# Recognizing an aromatic patch among charges on a UbiX prenyltransferase

A surface that mixes phenylalanine rings, charged side chains and exposed backbone poses a problem of chemical matching. A partner must cover the nonpolar groups while leaving the polar ones either hydrated or paired. Such a site on the UbiX family flavin prenyltransferase from Campylobacter was the target of a helical minibinder of 94 residues.

Target sequence: MKILLGISGSSNVNLGLKLLKHLEQESFKTFCILTKGAKLSFYSENCKDLELLCKEEFKKTFFFDDDDLSAAVSSGSFKIDKTIIAPCSISTLAKIHSGFADTLLTRACAVALKERKKLILAVREMPFSTLNLEHMAKLSSLGVIIAPPVYATYPKINALEDIDNFIIGKWLDLLDIEHNLYNRWEKLK

Starting binder: SNKDEKKLFSNIEQKKGKEVWDAMAKIGRKVRRKVGRDPELLEKFDHTYIKDFVALGGKFANIKNLSEKEKKENLAKVEELLAIFKKEGVLDSN

All structures, and all verdicts on whether binding rose, fell or held steady, came from computation rather than measurement. Each round made one substitution in the reference, meaning the best design up to that point.

At the start, the binder's second helix presented Arg29, Arg32, Arg33 and Arg37 to an acidic target loop containing Asp65, Asp67 and Asp68. On the third helix, Pro39 and Leu42 lay against a patch formed by the target's Phe62, Phe64, Ala72 and Phe78. The fourth helix ran alongside the target segment from Lys59 to Phe62.

## The second helix and the acidic loop

Round 1 introduced R32M, which was computed to be neutral, and the reference was kept. The binder's Arg32 had rested on target Phe62, hydrogen-bonded to the backbone of Phe63 and formed a salt bridge with Asp65. Methionine retained only the Phe62 contact, and a salt bridge from binder Glu43 to target Lys2 also disappeared. These polar interactions apparently brought little net benefit.

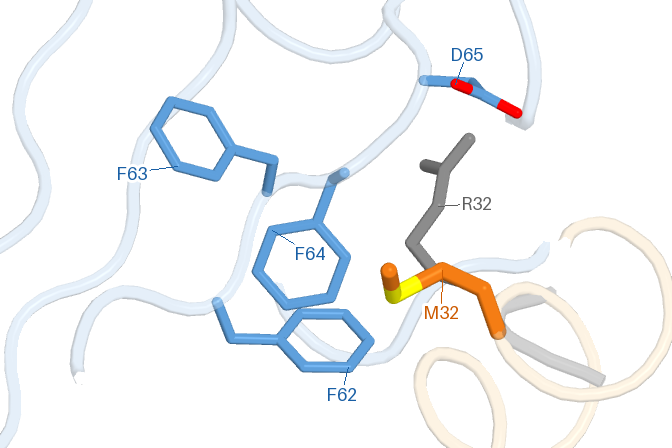
Substitution R32M, with the old side chain in gray, the new one in orange, and target Phe62, Phe63, Phe64 and Asp65 in blue. The close-ups each come from a single predicted structure, whose polar contacts are dashed; the text goes by what most predictions agree on, which may be fewer bonds.

In round 2, R32S was predicted to boost binding and became the reference. Serine gave up the arginine's salt bridge and hydrogen bond and only grazed target Phe62 and Phe63, so the contacts did not explain the gain. Since the long methionine had brought no improvement, a small side chain may have let the helix settle more comfortably.

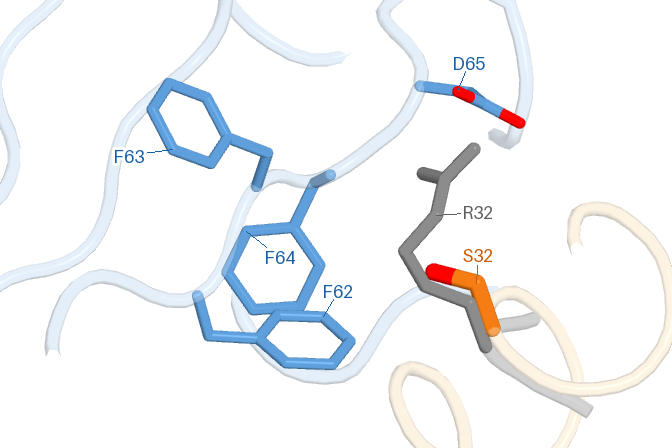
Substitution R32S beside target Phe62, Phe63, Phe64 and Asp65.

R29K, in round 3, left predicted binding about the same and was not retained. In the reference, binder Arg29 formed salt bridges with target Glu51 and Asp65, whereas lysine made only marginal contact with Asp65. Exposed ion pairs compete with hydration, which may be why losing them cost so little.

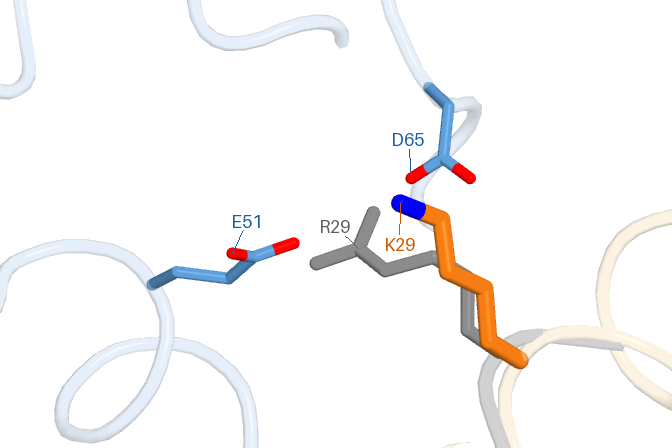
Substitution R29K with target Glu51 and Asp65.

## The lysine-bearing flanks

Round 4 placed K51E in the fourth helix, and the variant was expected to be a far weaker binder. Lys51 had lain against target Lys55 and Lys59 and hydrogen-bonded to the backbone of Lys59 and Thr61. The glutamate variant could not be positioned reliably and was discarded. Although an acid might seem suited to neighboring lysines, a carboxylate cannot donate hydrogen bonds to backbone carbonyls, a plausible source of the penalty.

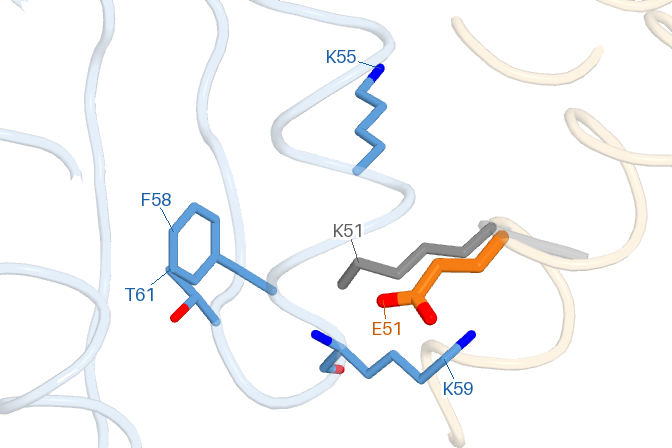
Substitution K51E, laid onto the earlier design's pose, with target Lys55, Phe58, Lys59 and Thr61.

Round 5 tested E43D in the third helix; it was comparable by the score, and the reference stood. Binder Glu43 scarcely reached target Lys29 in the reference model, while the shorter aspartate formed a salt bridge with it. Gaining an ion pair here seemed to matter as little as losing those at position 29.

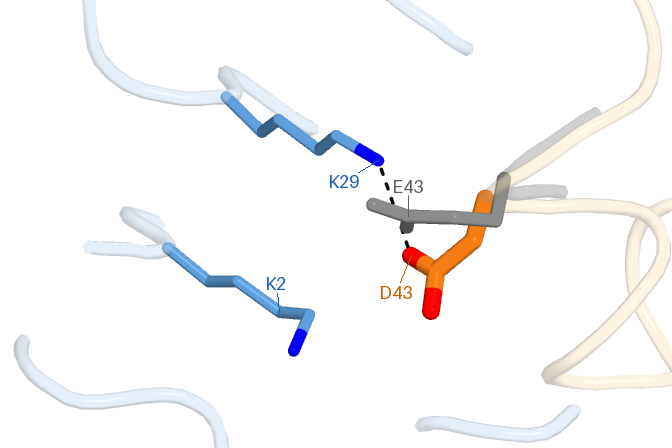
Substitution E43D near target Lys2 and Lys29.

## The aromatic patch and its border

L42F, the substitution of round 6, was computed to be strongly unfavorable, so leucine stayed. From the binder's third helix, Leu42 had nestled among target Phe62, Phe64 and Phe78. With phenylalanine, the complex was too uncertain for contacts to be assigned. The larger, rigid ring probably did not fit a space that suited a branched aliphatic side chain, despite the aromatic surroundings.

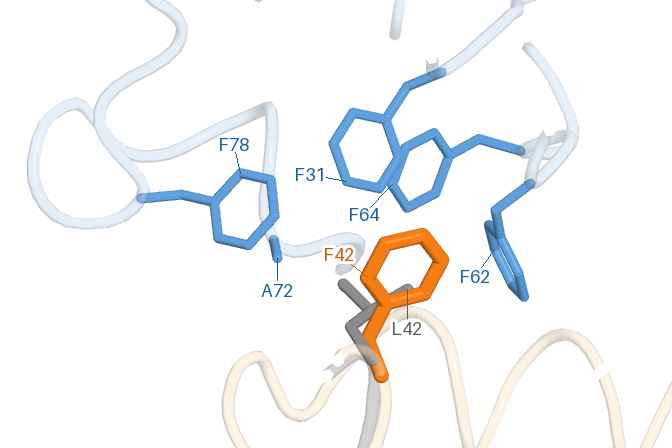
Substitution L42F, superimposed on the earlier design's pose, among target Phe31, Phe62, Phe64, Ala72 and Phe78.

In round 7, G36L was predicted to diminish binding sharply and was rejected. Gly36, near the end of the binder's second helix, had made a backbone-to-backbone hydrogen bond with target Ala72. No dependable binding arrangement emerged for the variant. Glycine permits a very close approach between main chains, and leucine likely obstructed it.

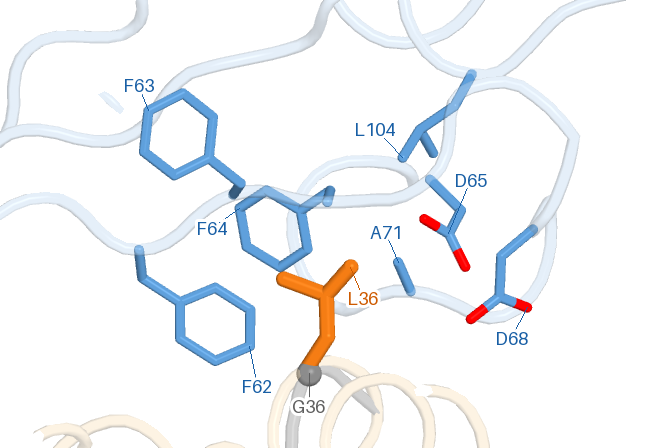
Substitution G36L, placed on the earlier design's pose, with target Phe62, Phe64, Asp65, Asp68, Ala71 and Leu104.

Round 8 tried G36D, which was far inferior by the score, leaving glycine in place. The backbone bond to target Ala72 survived, but the aspartate pressed against Phe64 and brought its negative charge close to Asp68. Binder Arg33, Val35 and His47 also lost their packing against target Asp65, Phe62 and Lys60, respectively. Together, the leucine and aspartate results suggested a lack of room, compounded here by repulsion.

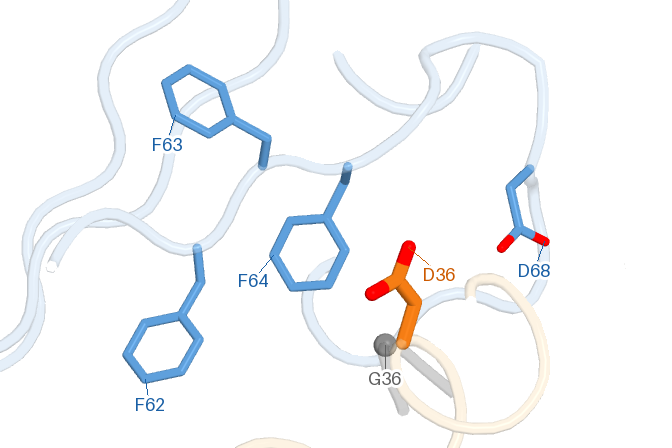
Substitution G36D beside target Phe62, Phe63, Phe64 and Asp68.

## The target segment from Lys55 to Asp65

Round 9 introduced K51N, which was computed to be highly favorable and was carried forward. Asparagine preserved the lysine's packing against target Lys55 and Lys59 and its hydrogen bonds to the backbone of Lys59 and Thr61. It added a bond to the backbone of Phe58 and a contact with Phe63. Elsewhere, binder Ser32 gained a hydrogen bond to the Phe63 backbone, binder Asp52 paired with Lys59, and binder Val54 met Lys55, although binder His47 lost its packing against Lys60.

A short, neutral amide can both donate and accept hydrogen bonds, which suits exposed main chain. It may also have eased repulsion from the target's lysines and allowed a closer fit across the interface.

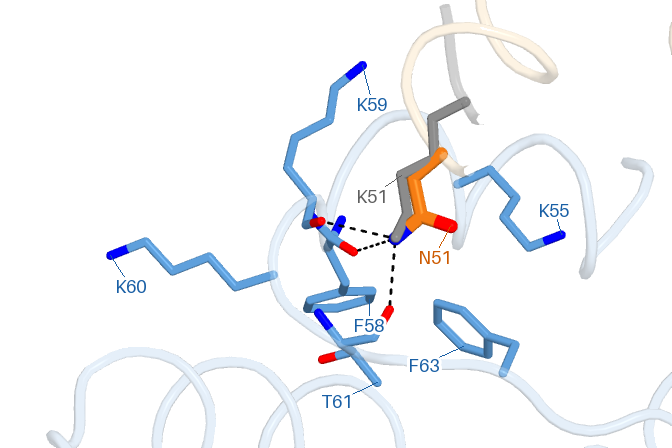
Substitution K51N with target Lys55, Phe58, Lys59, Lys60, Thr61 and Phe63.

With R29T in round 10, the design was expected to bind about as well as the reference, which remained unchanged. Binder Arg29 had both packed against target Asp65 and formed a salt bridge with it, while threonine hardly touched it. Even the positive charge at this position appeared dispensable.

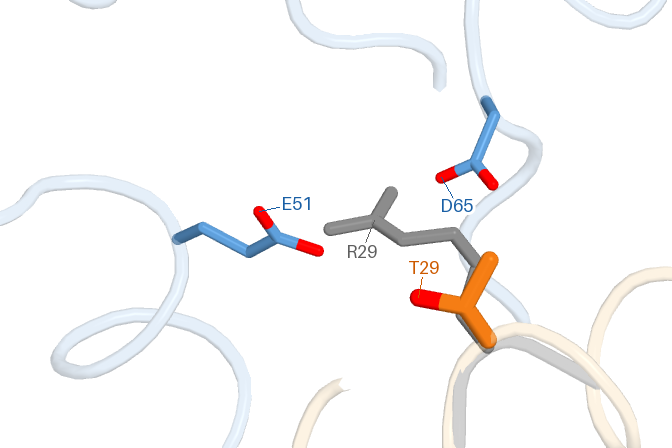
Substitution R29T near target Glu51 and Asp65.

H47V followed in round 11, proved superior by the score and entered the reference. Histidine, on the binder's fourth helix, had by then been packing only against target Phe62. Valine contacted Lys60 and Thr61 as well, though binder Asn51 lost its contact with Phe63. A compact, nonpolar side chain presumably fitted this stretch better and was easier to strip of water than an imidazole.

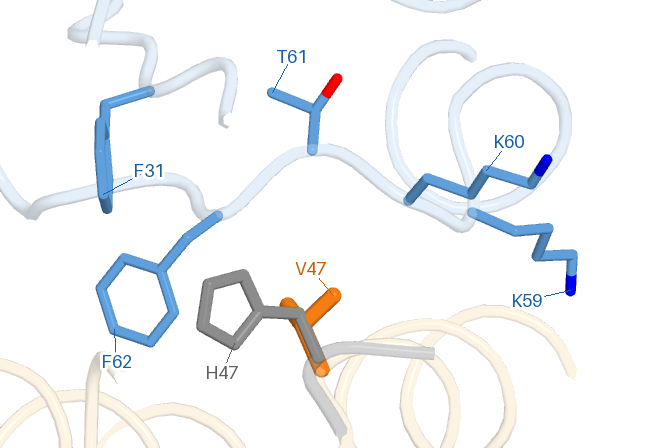
Substitution H47V among target Phe31, Lys59, Lys60, Thr61 and Phe62.

Round 12 made the neighboring substitution T48S, with no appreciable effect on predicted binding, and threonine was kept. Both side chains lay against target Lys59, although binder Asn51 no longer packed against that lysine in the variant. The threonine methyl group seemed to contribute little.

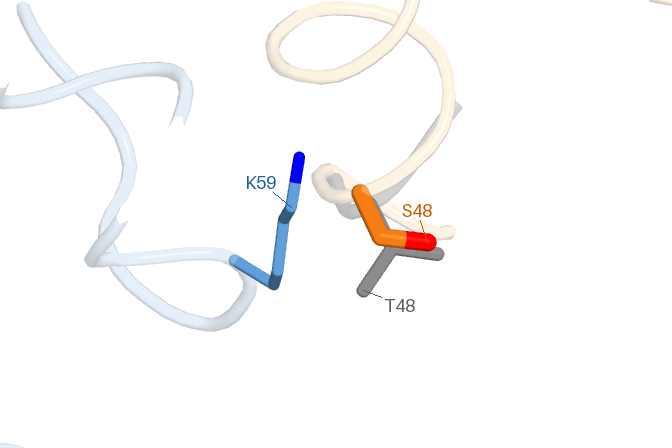
Substitution T48S beside target Lys59.

In round 13, A55K was predicted to diminish binding and was set aside. Ala55, farther along the binder's fourth helix, had touched target Glu56. Lysine maintained that contact without forming a salt bridge, and its charge came close to target Lys59. Repulsion between the lysines probably outweighed any attraction to the glutamate.

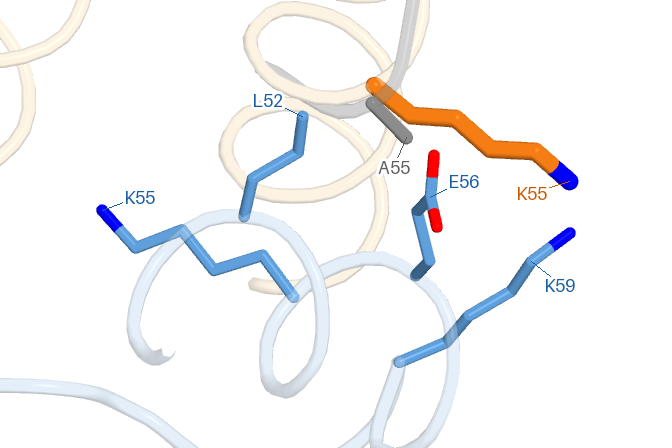
Substitution A55K with target Leu52, Lys55, Glu56 and Lys59.

The N51Y variant of round 14 was expected to be a weaker binder, so asparagine remained. Tyrosine packed against target Lys55, Lys59 and Phe63 and hydrogen-bonded to the backbone of Thr61 and Phe63, but forfeited the bonds to Phe58 and Lys59. Binder Ser32 lost its bond to Phe63, and binder Trp21 and Val47 lost their packing against target Leu52 and Lys60, respectively. The bulky ring appeared to make its own contacts at the expense of the wider fit.

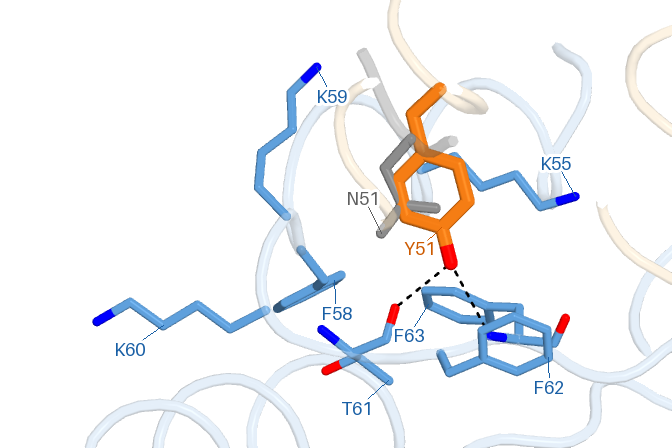
Substitution N51Y alongside target Lys55 and the segment from Phe58 to Phe63.

## The charged edges of the site

Round 15 examined E43Y, which was computed to be neutral and was not adopted. In the current reference, binder Glu43 formed a salt bridge with target Lys2 and a hydrogen bond from its own backbone to Lys29. Tyrosine merely brushed Lys29, suggesting that neither interaction was essential.

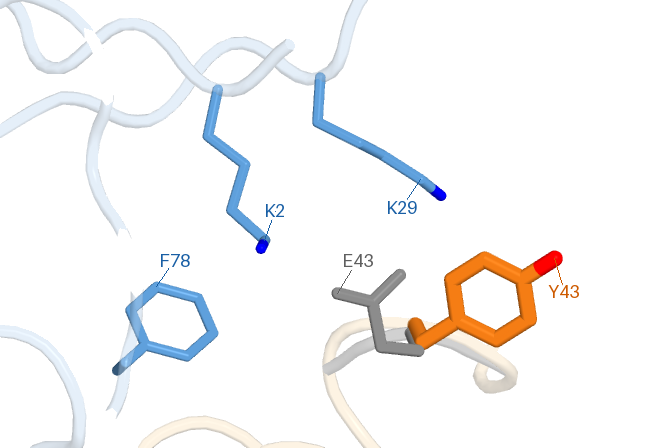
Substitution E43Y near target Lys2, Lys29 and Phe78.

Round 16 applied E43D to this newer reference; the two were about level by the score, and glutamate stayed. Aspartate kept the backbone hydrogen bond and moved the salt bridge from target Lys2 to Lys29, while the backbone of binder Leu42 also bonded to Lys29. The flexible lysines seemed to offer alternative pairings of similar value.

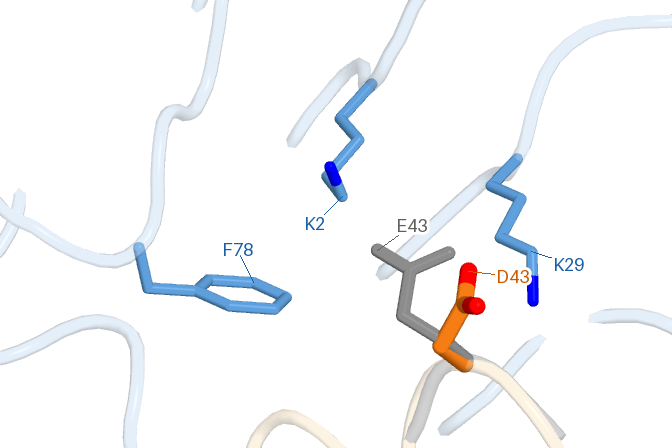
Substitution E43D with target Lys2, Lys29 and Phe78.

In round 17, R29Q was predicted to preserve binding and did not displace the reference. Binder Arg29 made only glancing contact with target Asp65 in this model, and glutamine formed a hydrogen bond to it. As with lysine and threonine, changing the interaction with this aspartate made little difference.

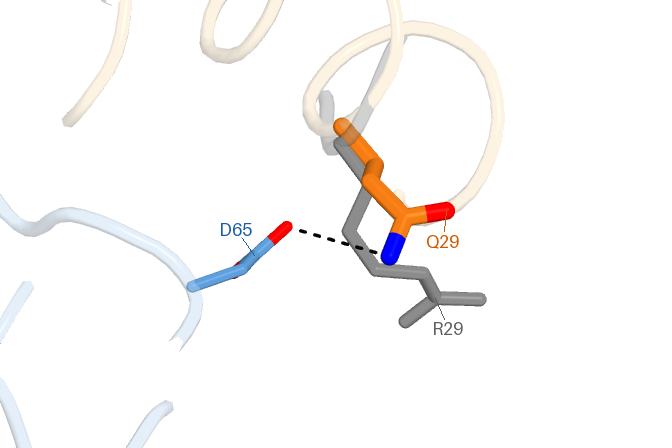
Substitution R29Q beside target Asp65.

## The interface as a whole

The best design was the reference established in round 11, carrying R32S, K51N and H47V. It was far superior to the start by the score, and its interface was predicted with confidence.

Final binder: SNKDEKKLFSNIEQKKGKEVWDAMAKIGRKVSRKVGRDPELLEKFDVTYINDFVALGGKFANIKNLSEKEKKENLAKVEELLAIFKKEGVLDSN

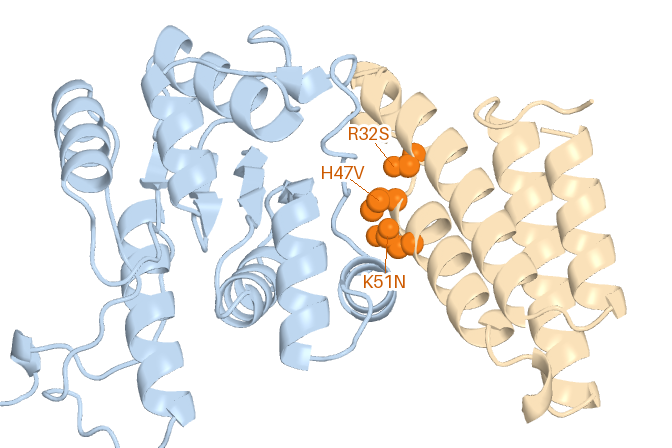
The whole final complex, with the target in pale blue, the binder in pale orange and the side chains that differ from the start as orange spheres.

The predictions favored a binder that approached this target closely with compact side chains. At position 51 they preferred asparagine, a neutral amide that bonded to the target backbone at Phe58, Lys59 and Thr61. Around the aromatic patch they preferred leucine at 42 and valine at 47, with glycine at 36 where the main chains met and a small serine at 32. Binder Val35 and Pro39 added nonpolar contact, and Arg33 and Arg37 paired with the acidic loop, but these residues were never varied, so their importance remained untested.

Binder positions 29 and 43 tolerated every replacement tried, and rearranging their salt bridges offered no computed advantage. The features to avoid were a side chain at 36, an aromatic ring at 42 or 51, a carboxylate at 51, and a positive charge at 55 near target Lys59. Overall, the predictions favored snug nonpolar packing and hydrogen bonds to the target's main chain over additional bulk or ion pairs at the edges.